Design review of a minibinder against a DUF937 domain-containing protein

The target is a DUF937 domain-containing protein from Cyanophyceae.

Target sequence: MELTALLASFLTPFLPHLLKLGTPVAEEAGKTLGSKLGEGTWETAKQVWGKLSPKVAEKPLAQGALEALADNSQDNEAQEVWISQLTKMLAANSNLAEELQRLLDKDAKVVKQAVSVSQTVVGDRNIVIGNSSGFFNLTQSQVVR

Starting binder: MDDDERREIRKYARILIKIAKRRGLNKDEAKTIVDKVIDEVADDDDDGDLAEELRDAFDEFLDELDK

Modelled complex:
Amino acid sequence: MELTALLASFLTPFLPHLLKLGTPVAEEAGKTLGSKLGEGTWETAKQVWGKLSPKVAEKPLAQGALEALADNSQDNEAQEVWISQLTKMLAANSNLAEELQRLLDKDAKVVKQAVSVSQTVVGDRNIVIGNSSGFFNLTQSQVVR
Amino acid sequence: MDDDERREIRKYARILIKIAKRRGLNKDEAKTIVDKVIDEVADDDDDGDLAEELRDAFDEFLDELDK
């Protein structure tokens, strides 16, 4: 529904790898995560990041929020700052917003599936379906612990 | 300043402190980043209250690091 929320939710699981892009370890880790979230998700995440990263590099709060989210995807304050910065960034650059919307629309099923999986898992060793085959609908019990 | 604005400044300060710790920034490098953020918000900060609170919150953190 809202572009900024969708972008933030989609990118968050990939941030540890996107921030280290250019290394073989990050590429392998991103591909592995992407295959668990759905075919093509890593490639889509890299395309989205490629459009965002030049603008993020100009904004210390945006860069810092993303680094905090890479360290802890449940950092609500970092998420709020990132969404605020992303909103300002897209408002200032309509071409960027249109291109990102087009990317997400082109791969909408892949993007929505990846977001749904990420929101179901708390974001550690059990963040994807492939690592927790049969993991289903007990997320509240695991989060409380 | 109201509670919502104070809460937002607190979030900014904590994000910048995390950057300083993660990157191992010295005191001068950390102040440089804070100054850039203050410049970023200057156009949206009518009374300068946001910038003042951000600097105060971050200065308290830097003082704790020196102790």
């Amino acid at each position: 529904m809202e572009l900024t929320a969708l972008l933030a939710s989609f990118l968050t699981p990939f941030l540890p790898h996107l921030l280290k892009l250019g290394t073989p370890v990050a590429e392998e880790a991103g591909k592995t995560l992407g295959s668990k979230l759905g075919e093509g998700t890593w490639e889509t995440a890299k395309q989205v990041w490629g459009k965002l990263s030049p603008k993020v590099a100009e904004k210390p709060l945006a860069q810092g929020a993303l680094e905090a989210l890479a360290d802890n995807s449940q950092d609500n304050e970092a998420q709020e700052v990132w969404i605020s910065q992303l909103t300002k960034m897209l408002a200032a650059n309509s071409n960027l917003a249109e291109e990102l919307q087009r990317l997400l629309d082109k791969d909408a099923k892949v993007v929505k599936q990846a977001v749904s999986v990420s929101q179901t898992v708390v974001g550690d060793r059990n963040i994807v379906i492939g690592n927790s085959s049969g993991f289903f609908n007990l997320t509240q019990s695991q989060v409380v612990r | 300043m109201d509670d919502d604005e104070r809460r937002e400044i607190r979030k900014y300060a904590r994000i910048l402190i995390k950057i300083a710790k993660r990157r191992g920034l010295n005191k001068d490098e950390a102040k440089t980043i804070v100054d850039k953020v203050i410049d970023e918000v200057a156009d949206d900060d009518d009374d300068g209250d946001l910038a003042e609170e951000l600097r105060d919150a971050f200065d308290e953190f830097l003082d704790e690091l020196d102790k």

However plausible they seem, all structures and binding effects here are computed predictions, not measurements.

Step 1. The binder swaps are K11R and R22K in helix 1 and V37W in helix 2. K11 touches target E77 and salt-bridges E80, R22 hydrogen-bonds the backbone of target E67 and pairs with D71, and V37 rests on target P60 and L61. On assessment, the variant is predicted to underperform the parent, meaning the best design so far, here the starting binder. It has no reliable placement on the target. Tryptophan may be too bulky, but no swap is tested alone.

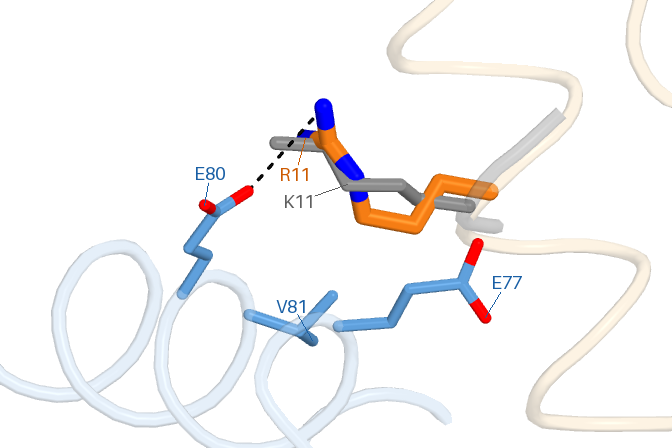
K11R near target E77, E80 and V81, with the old side chain gray, the new one orange and target residues blue. The close-ups each come from a single predicted structure, whose polar contacts are dashed; some don't hold up in repeat predictions, and the text doesn't count them.

Step 2. I15K changes a helix 1 residue nestled among target L61, G64, A65 and A78. For this swap, the model expects binding to fall. No dependable complex emerges, probably because burying a charge in this nonpolar patch is costly.

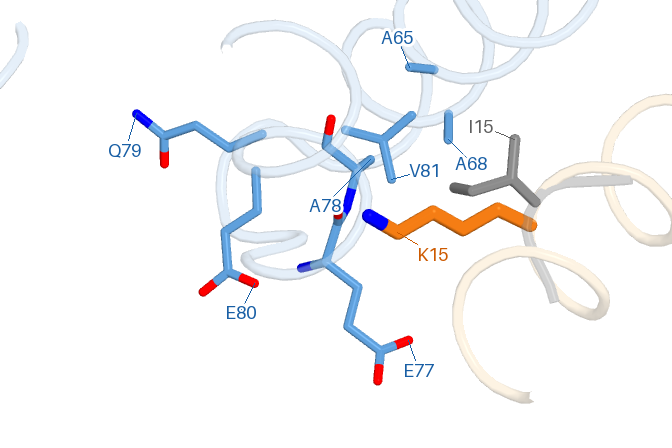
I15K overlaid on the parent complex, near target A65, A78 and V81.

Step 3. R14P and I19M in helix 1 accompany K36H in helix 2. R14 salt-bridges target E77, I19 lies against target G64, and K36 touches target P60. Relative to the parent, the variant probably binds worse. Its predicted position is uncertain. Proline could disrupt the helix as well as remove a charge pair, though the other swaps may contribute.

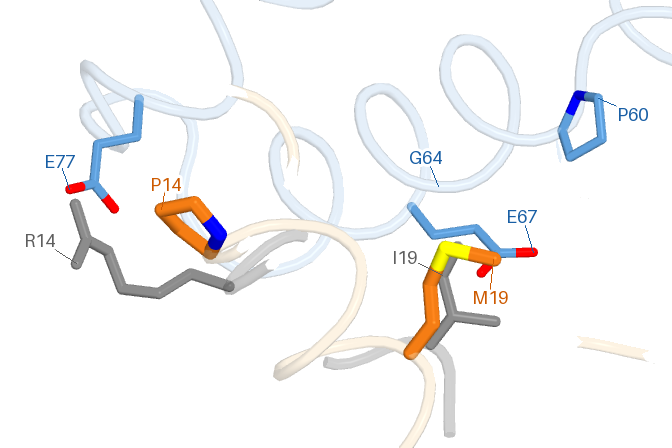
I19M and R14P with target P60, G64, E67 and E77.

Step 4. R14L, R22N and R23Y replace helix 1 arginines paired with target E77, D71 and E67, respectively. Incorporating them is predicted to reduce affinity. The binder finds no clear docking position, plausibly because it loses so much positive charge opposite an acidic surface.

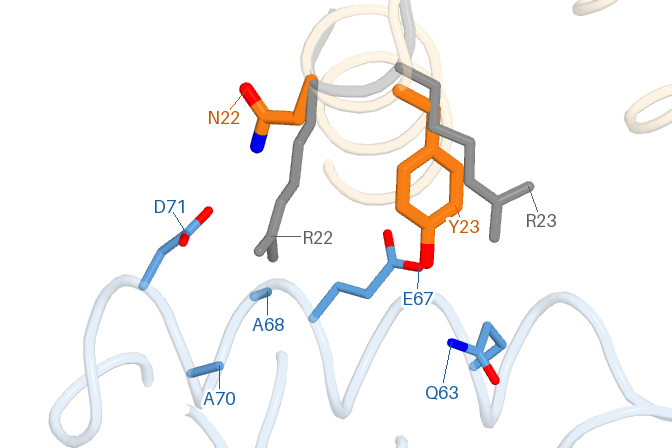
R23Y and R22N overlaid on the parent complex, near target Q63, E67 and D71.

Step 5. R14E reverses the charge of the binder residue that leans on and pairs with target E77. The predicted verdict is an impaired binder. New contacts cannot be assigned, but repulsion between the two glutamates is a likely cause.

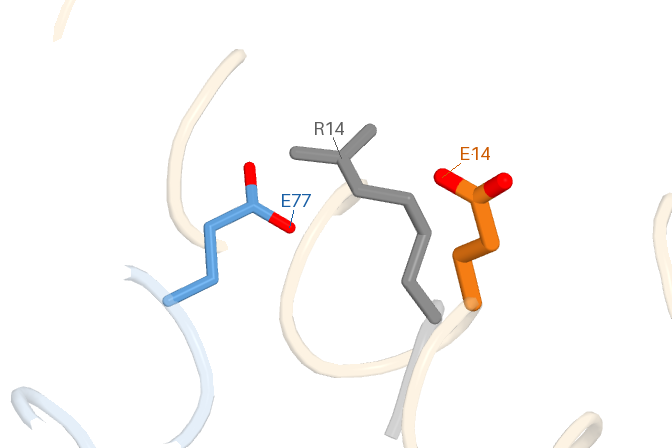
R14E overlaid on the parent complex, beside target E77.

Step 6. R22Y puts an aromatic ring where the binder's arginine meets target E67 and D71. Assessed alone, it is expected to underperform the parent. The bound arrangement is unresolved, and tyrosine may lack the charge and flexibility that suit this acidic stretch.

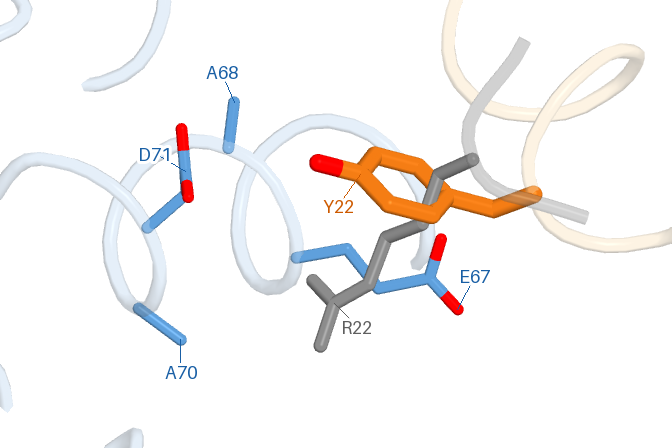
R22Y with target E67, A68, A70 and D71.

Step 7. R22Q offers the same target residues, E67 and D71, a neutral amide. For this swap, the model expects binding to drop. Again no trustworthy placement results, suggesting that a flexible hydrogen-bond donor cannot stand in for arginine's reach and charge.

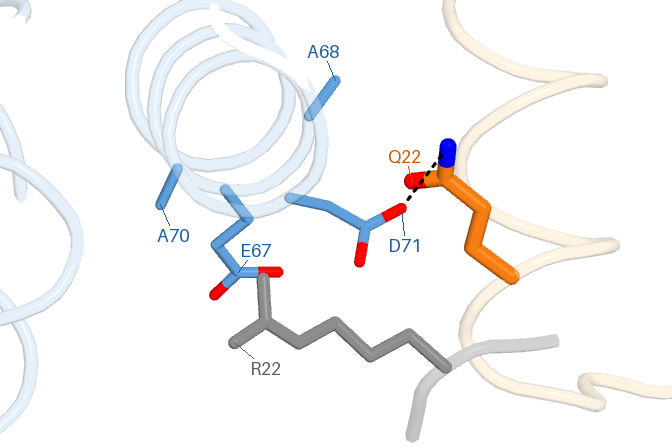
R22Q with target E67, A68, A70 and D71.

Step 8. L16I reshapes a helix 1 side chain that touches target L61. Relative to the parent, it probably binds better in the model, and it becomes the new parent. I16 makes no consistent target contact, so the contacts do not explain the gain. Packing within the binder may be responsible.

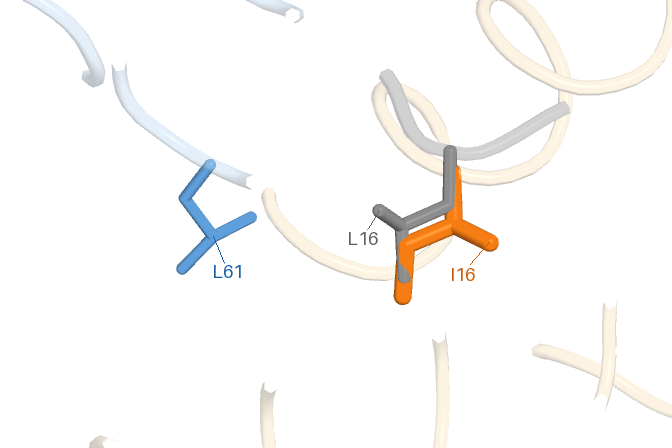
L16I beside target L61.

Step 9. K11L replaces the lysine that touches target E77 and pairs with E80, while V34L changes a helix 2 residue with no stable target contact. Incorporating both is predicted to boost affinity, and both carry forward. L11 lies against target E77, E80 and V81. Binder R7 now pairs with target E80, binder E8 with target K88, and binder Y12 hydrogen-bonds target Q85, while binder K36 leaves target P60. Leucine may add nonpolar packing while R7 takes over the salt bridge, but V34L's share is unknown.

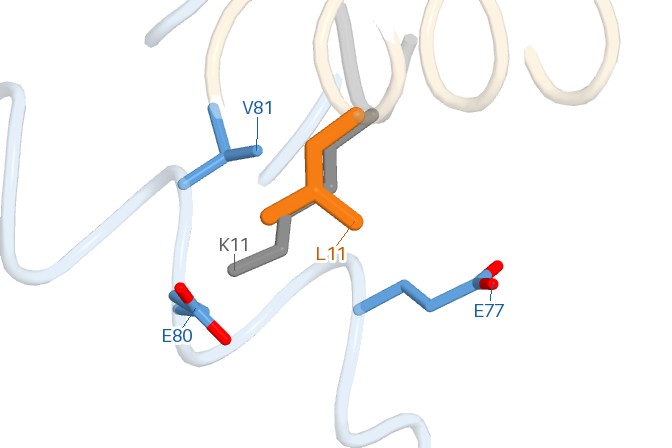
K11L with target E77, E80 and V81.

Step 10. R7N and K18R alter helix 1, where R7 pairs with target E80 and K18 with target D75 and E77. The computed verdict is a weaker binder. R18 keeps those pairings, but N7 loses contact. Binder I15 slips off target G64 and A65, and binder Y12 trades target K88 for S84. Binder K36 and D44 gain target P60 and K88, respectively, apparently too little to offset the losses along helix 1.

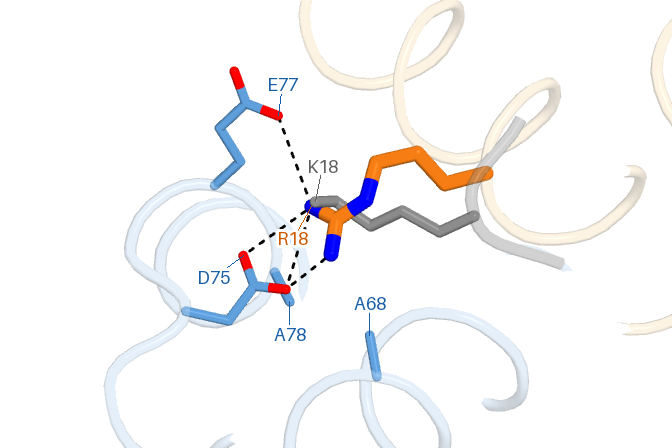
K18R with target A68, D75, E77 and A78.

Step 11. The swaps are R7H, I19T and D43R. R7 pairs with target E80, I19 touches target G64, and D43 in helix 2 has no regular target partner. On assessment, the variant is predicted to outperform the parent, which it replaces. H7 hydrogen-bonds target E80, T19 only grazes target G64 and E67, and R43 stays unengaged. Binder R22 gains target A68 but loses its D71 bridge, binder K36 regains target P60, and binder E40 stops packing against target K59. These mixed changes give no clear explanation.

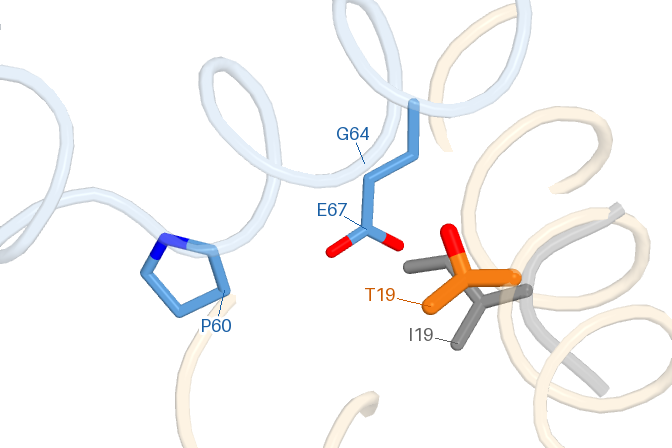
I19T with target P60, G64 and E67.

Step 12. L11F, I15V and E40R come together. L11 covers target E77, E80 and V81, I15 fills the patch around target A65 and A78, and E40 in helix 2 salt-bridges target K59. For this set, the model expects binding to fall sharply. No convincing complex forms. Crowding by phenylalanine, a gap left by valine and repulsion between arginine and target K59 are all possible causes.

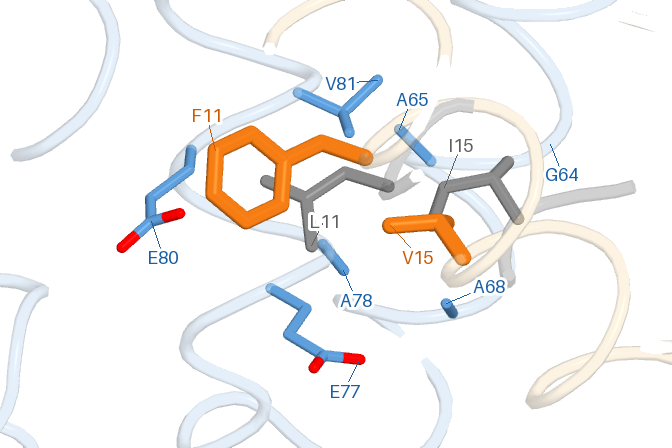
I15V and L11F with target A65, E77, A78, E80 and V81.

Step 13. The swaps are Y12F, R23V and E40D. Y12 in helix 1 touches target L61 and V81 and hydrogen-bonds K88, while R23 and E40 pair with target E67 and K59. Relative to the parent, the modelled variant probably binds far worse. It cannot be placed reliably. Phenylalanine lacks the hydroxyl, valine the charge and aspartate some reach, so several polar links may fail together.

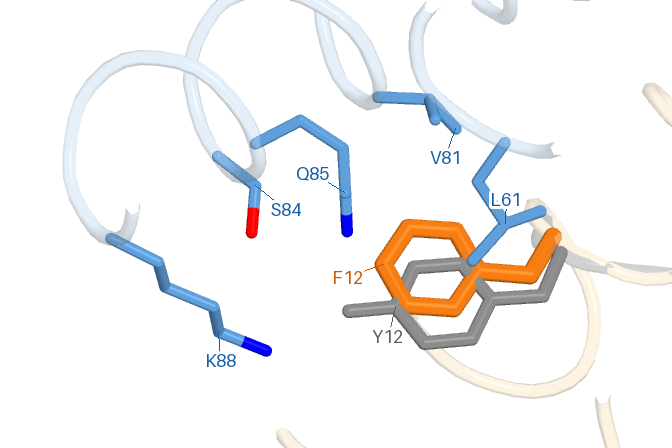
Y12F overlaid on the parent complex, near target L61, V81 and K88.

Step 14. E8P, R22M and E40R change three charged binder residues. E8 in helix 1 bonds to target S84 and K88, R22 pairs with target E67 and touches A68, and E40 pairs with target K59. Incorporating them is predicted to reduce affinity greatly. The binding geometry is undetermined. Proline may distort the helix, and the other swaps may spoil charge matching.

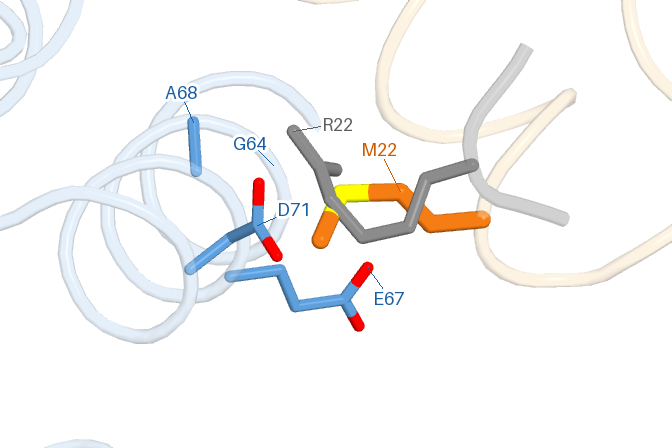
R22M with target G64, E67, A68 and D71.

Step 15. Y12Q replaces the tyrosine that meets target L61, V81 and K88, and D46Y changes a binder loop residue with no lasting target contact. The predicted verdict is a roughly equivalent binder, so the parent stays. Q12 keeps only target L61, and Y46 finds no steady partner. The ring at position 12 and its hydrogen bond therefore seem dispensable here.

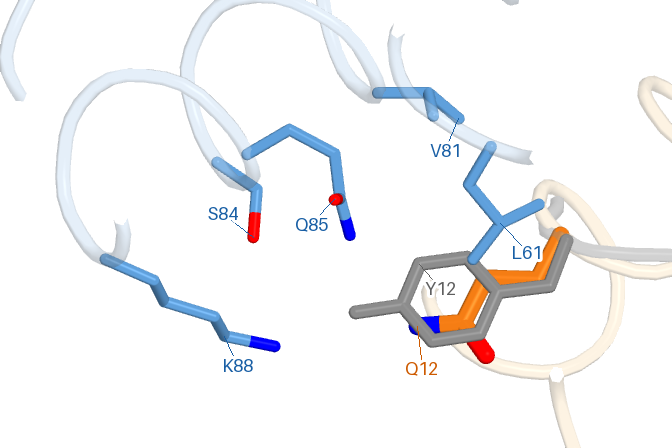
Y12Q with target L61, V81 and K88.

Step 16. E8M joins Y12Q and D46Y, replacing the glutamate that hydrogen-bonds target S84 and salt-bridges K88. Assessed together, the swaps are predicted to outperform the parent, and all are kept. M8 lies across target E80, V81 and S84, while Q12 and Y46 behave as before. Only E8M separates this from step 15, so in this background nonpolar packing at position 8 appears worth more than the polar links it replaces.

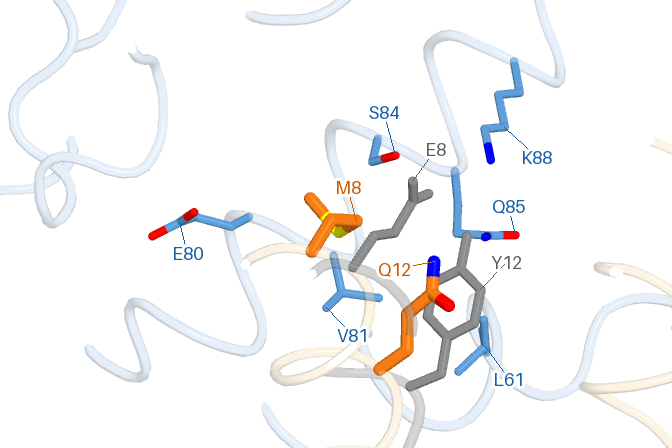
Y12Q and E8M with target L61, E80, V81, S84 and K88.

Step 17. R14N puts a short, neutral side chain where the binder salt-bridges target E77. For this swap, the model expects binding to fall steeply. N14 scarcely reaches E77, and binder I15 loses target L61. The salt bridge likely helps seat helix 1 on the nonpolar patch.

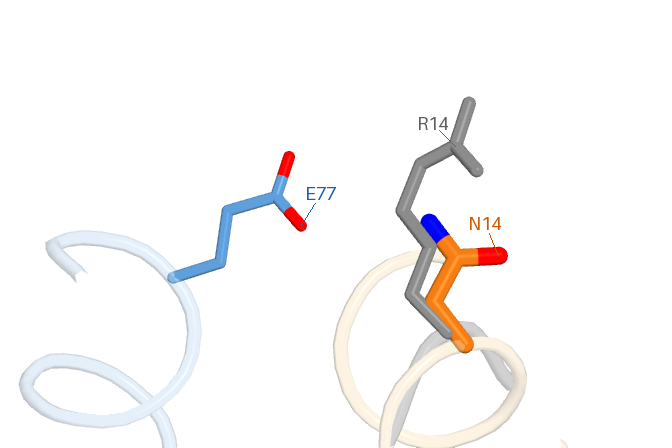
R14N beside target E77.

Step 18. R23H, K36R and E40S alter binder residues that respectively pair with target E67, touch P60 and pair with K59. Relative to the parent, the variant probably binds worse in the model. H23 hydrogen-bonds target E67 and touches L138. R36 keeps target P60 and reaches S141 and R145, binder V37 gains target P60, and S40 disengages. The lost salt bridges, and like charges meeting at binder R36 and target R145, may outweigh the added contacts.

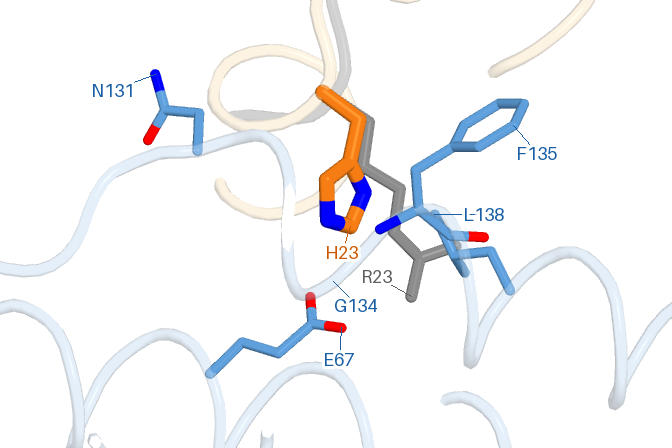
R23H with the parent overlaid on the variant complex, near target E67, F135 and L138.

The best design comes from step 16 and carries R7H, E8M, K11L, Y12Q, L16I, I19T, V34L, D43R and D46Y. It is predicted to bind far better than the starting binder, with a confidently modelled interface.

Final binder: MDDDERHMIRLQARIIIKTAKRRGLNKDEAKTILDKVIDEVARDDYDGDLAEELRDAFDEFLDELDK

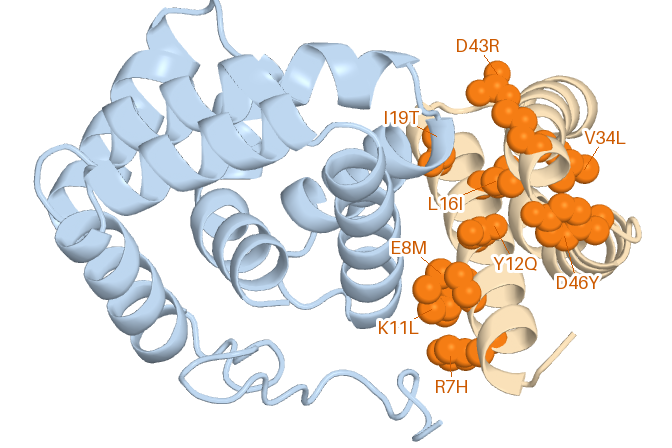
The final complex, with the target pale blue, the binder pale orange and side chains that differ from the start as orange spheres.

The predictions favor a binder whose first helix presents a nonpolar stripe bordered by positive charge. M8 and L11 cover the target helix from E77 to S84, and I15 fills the patch formed by target L61, G64, A65, A78 and V81. Alongside, R14 and K18 pair with target E77, K18 also with D75, and R22 and R23 gather around target E67. Single swaps most clearly support isoleucine over lysine at 15 and arginine at 14 and 22, although the bridge from R22 to target D71 can be lost.

Binder position 7 accepts histidine bonded to target E80, and position 12 accepts glutamine against target L61. In helix 2, the favored K36, V37 and E40 meet target P60, L61 and K59, respectively, though the evidence comes only from combined swaps. The predictions argue against burying charge at 15 or removing it at 14 and 22. More tentatively, they argue against proline in helix 1, a bulky ring at 37 and a positive side chain facing target K59.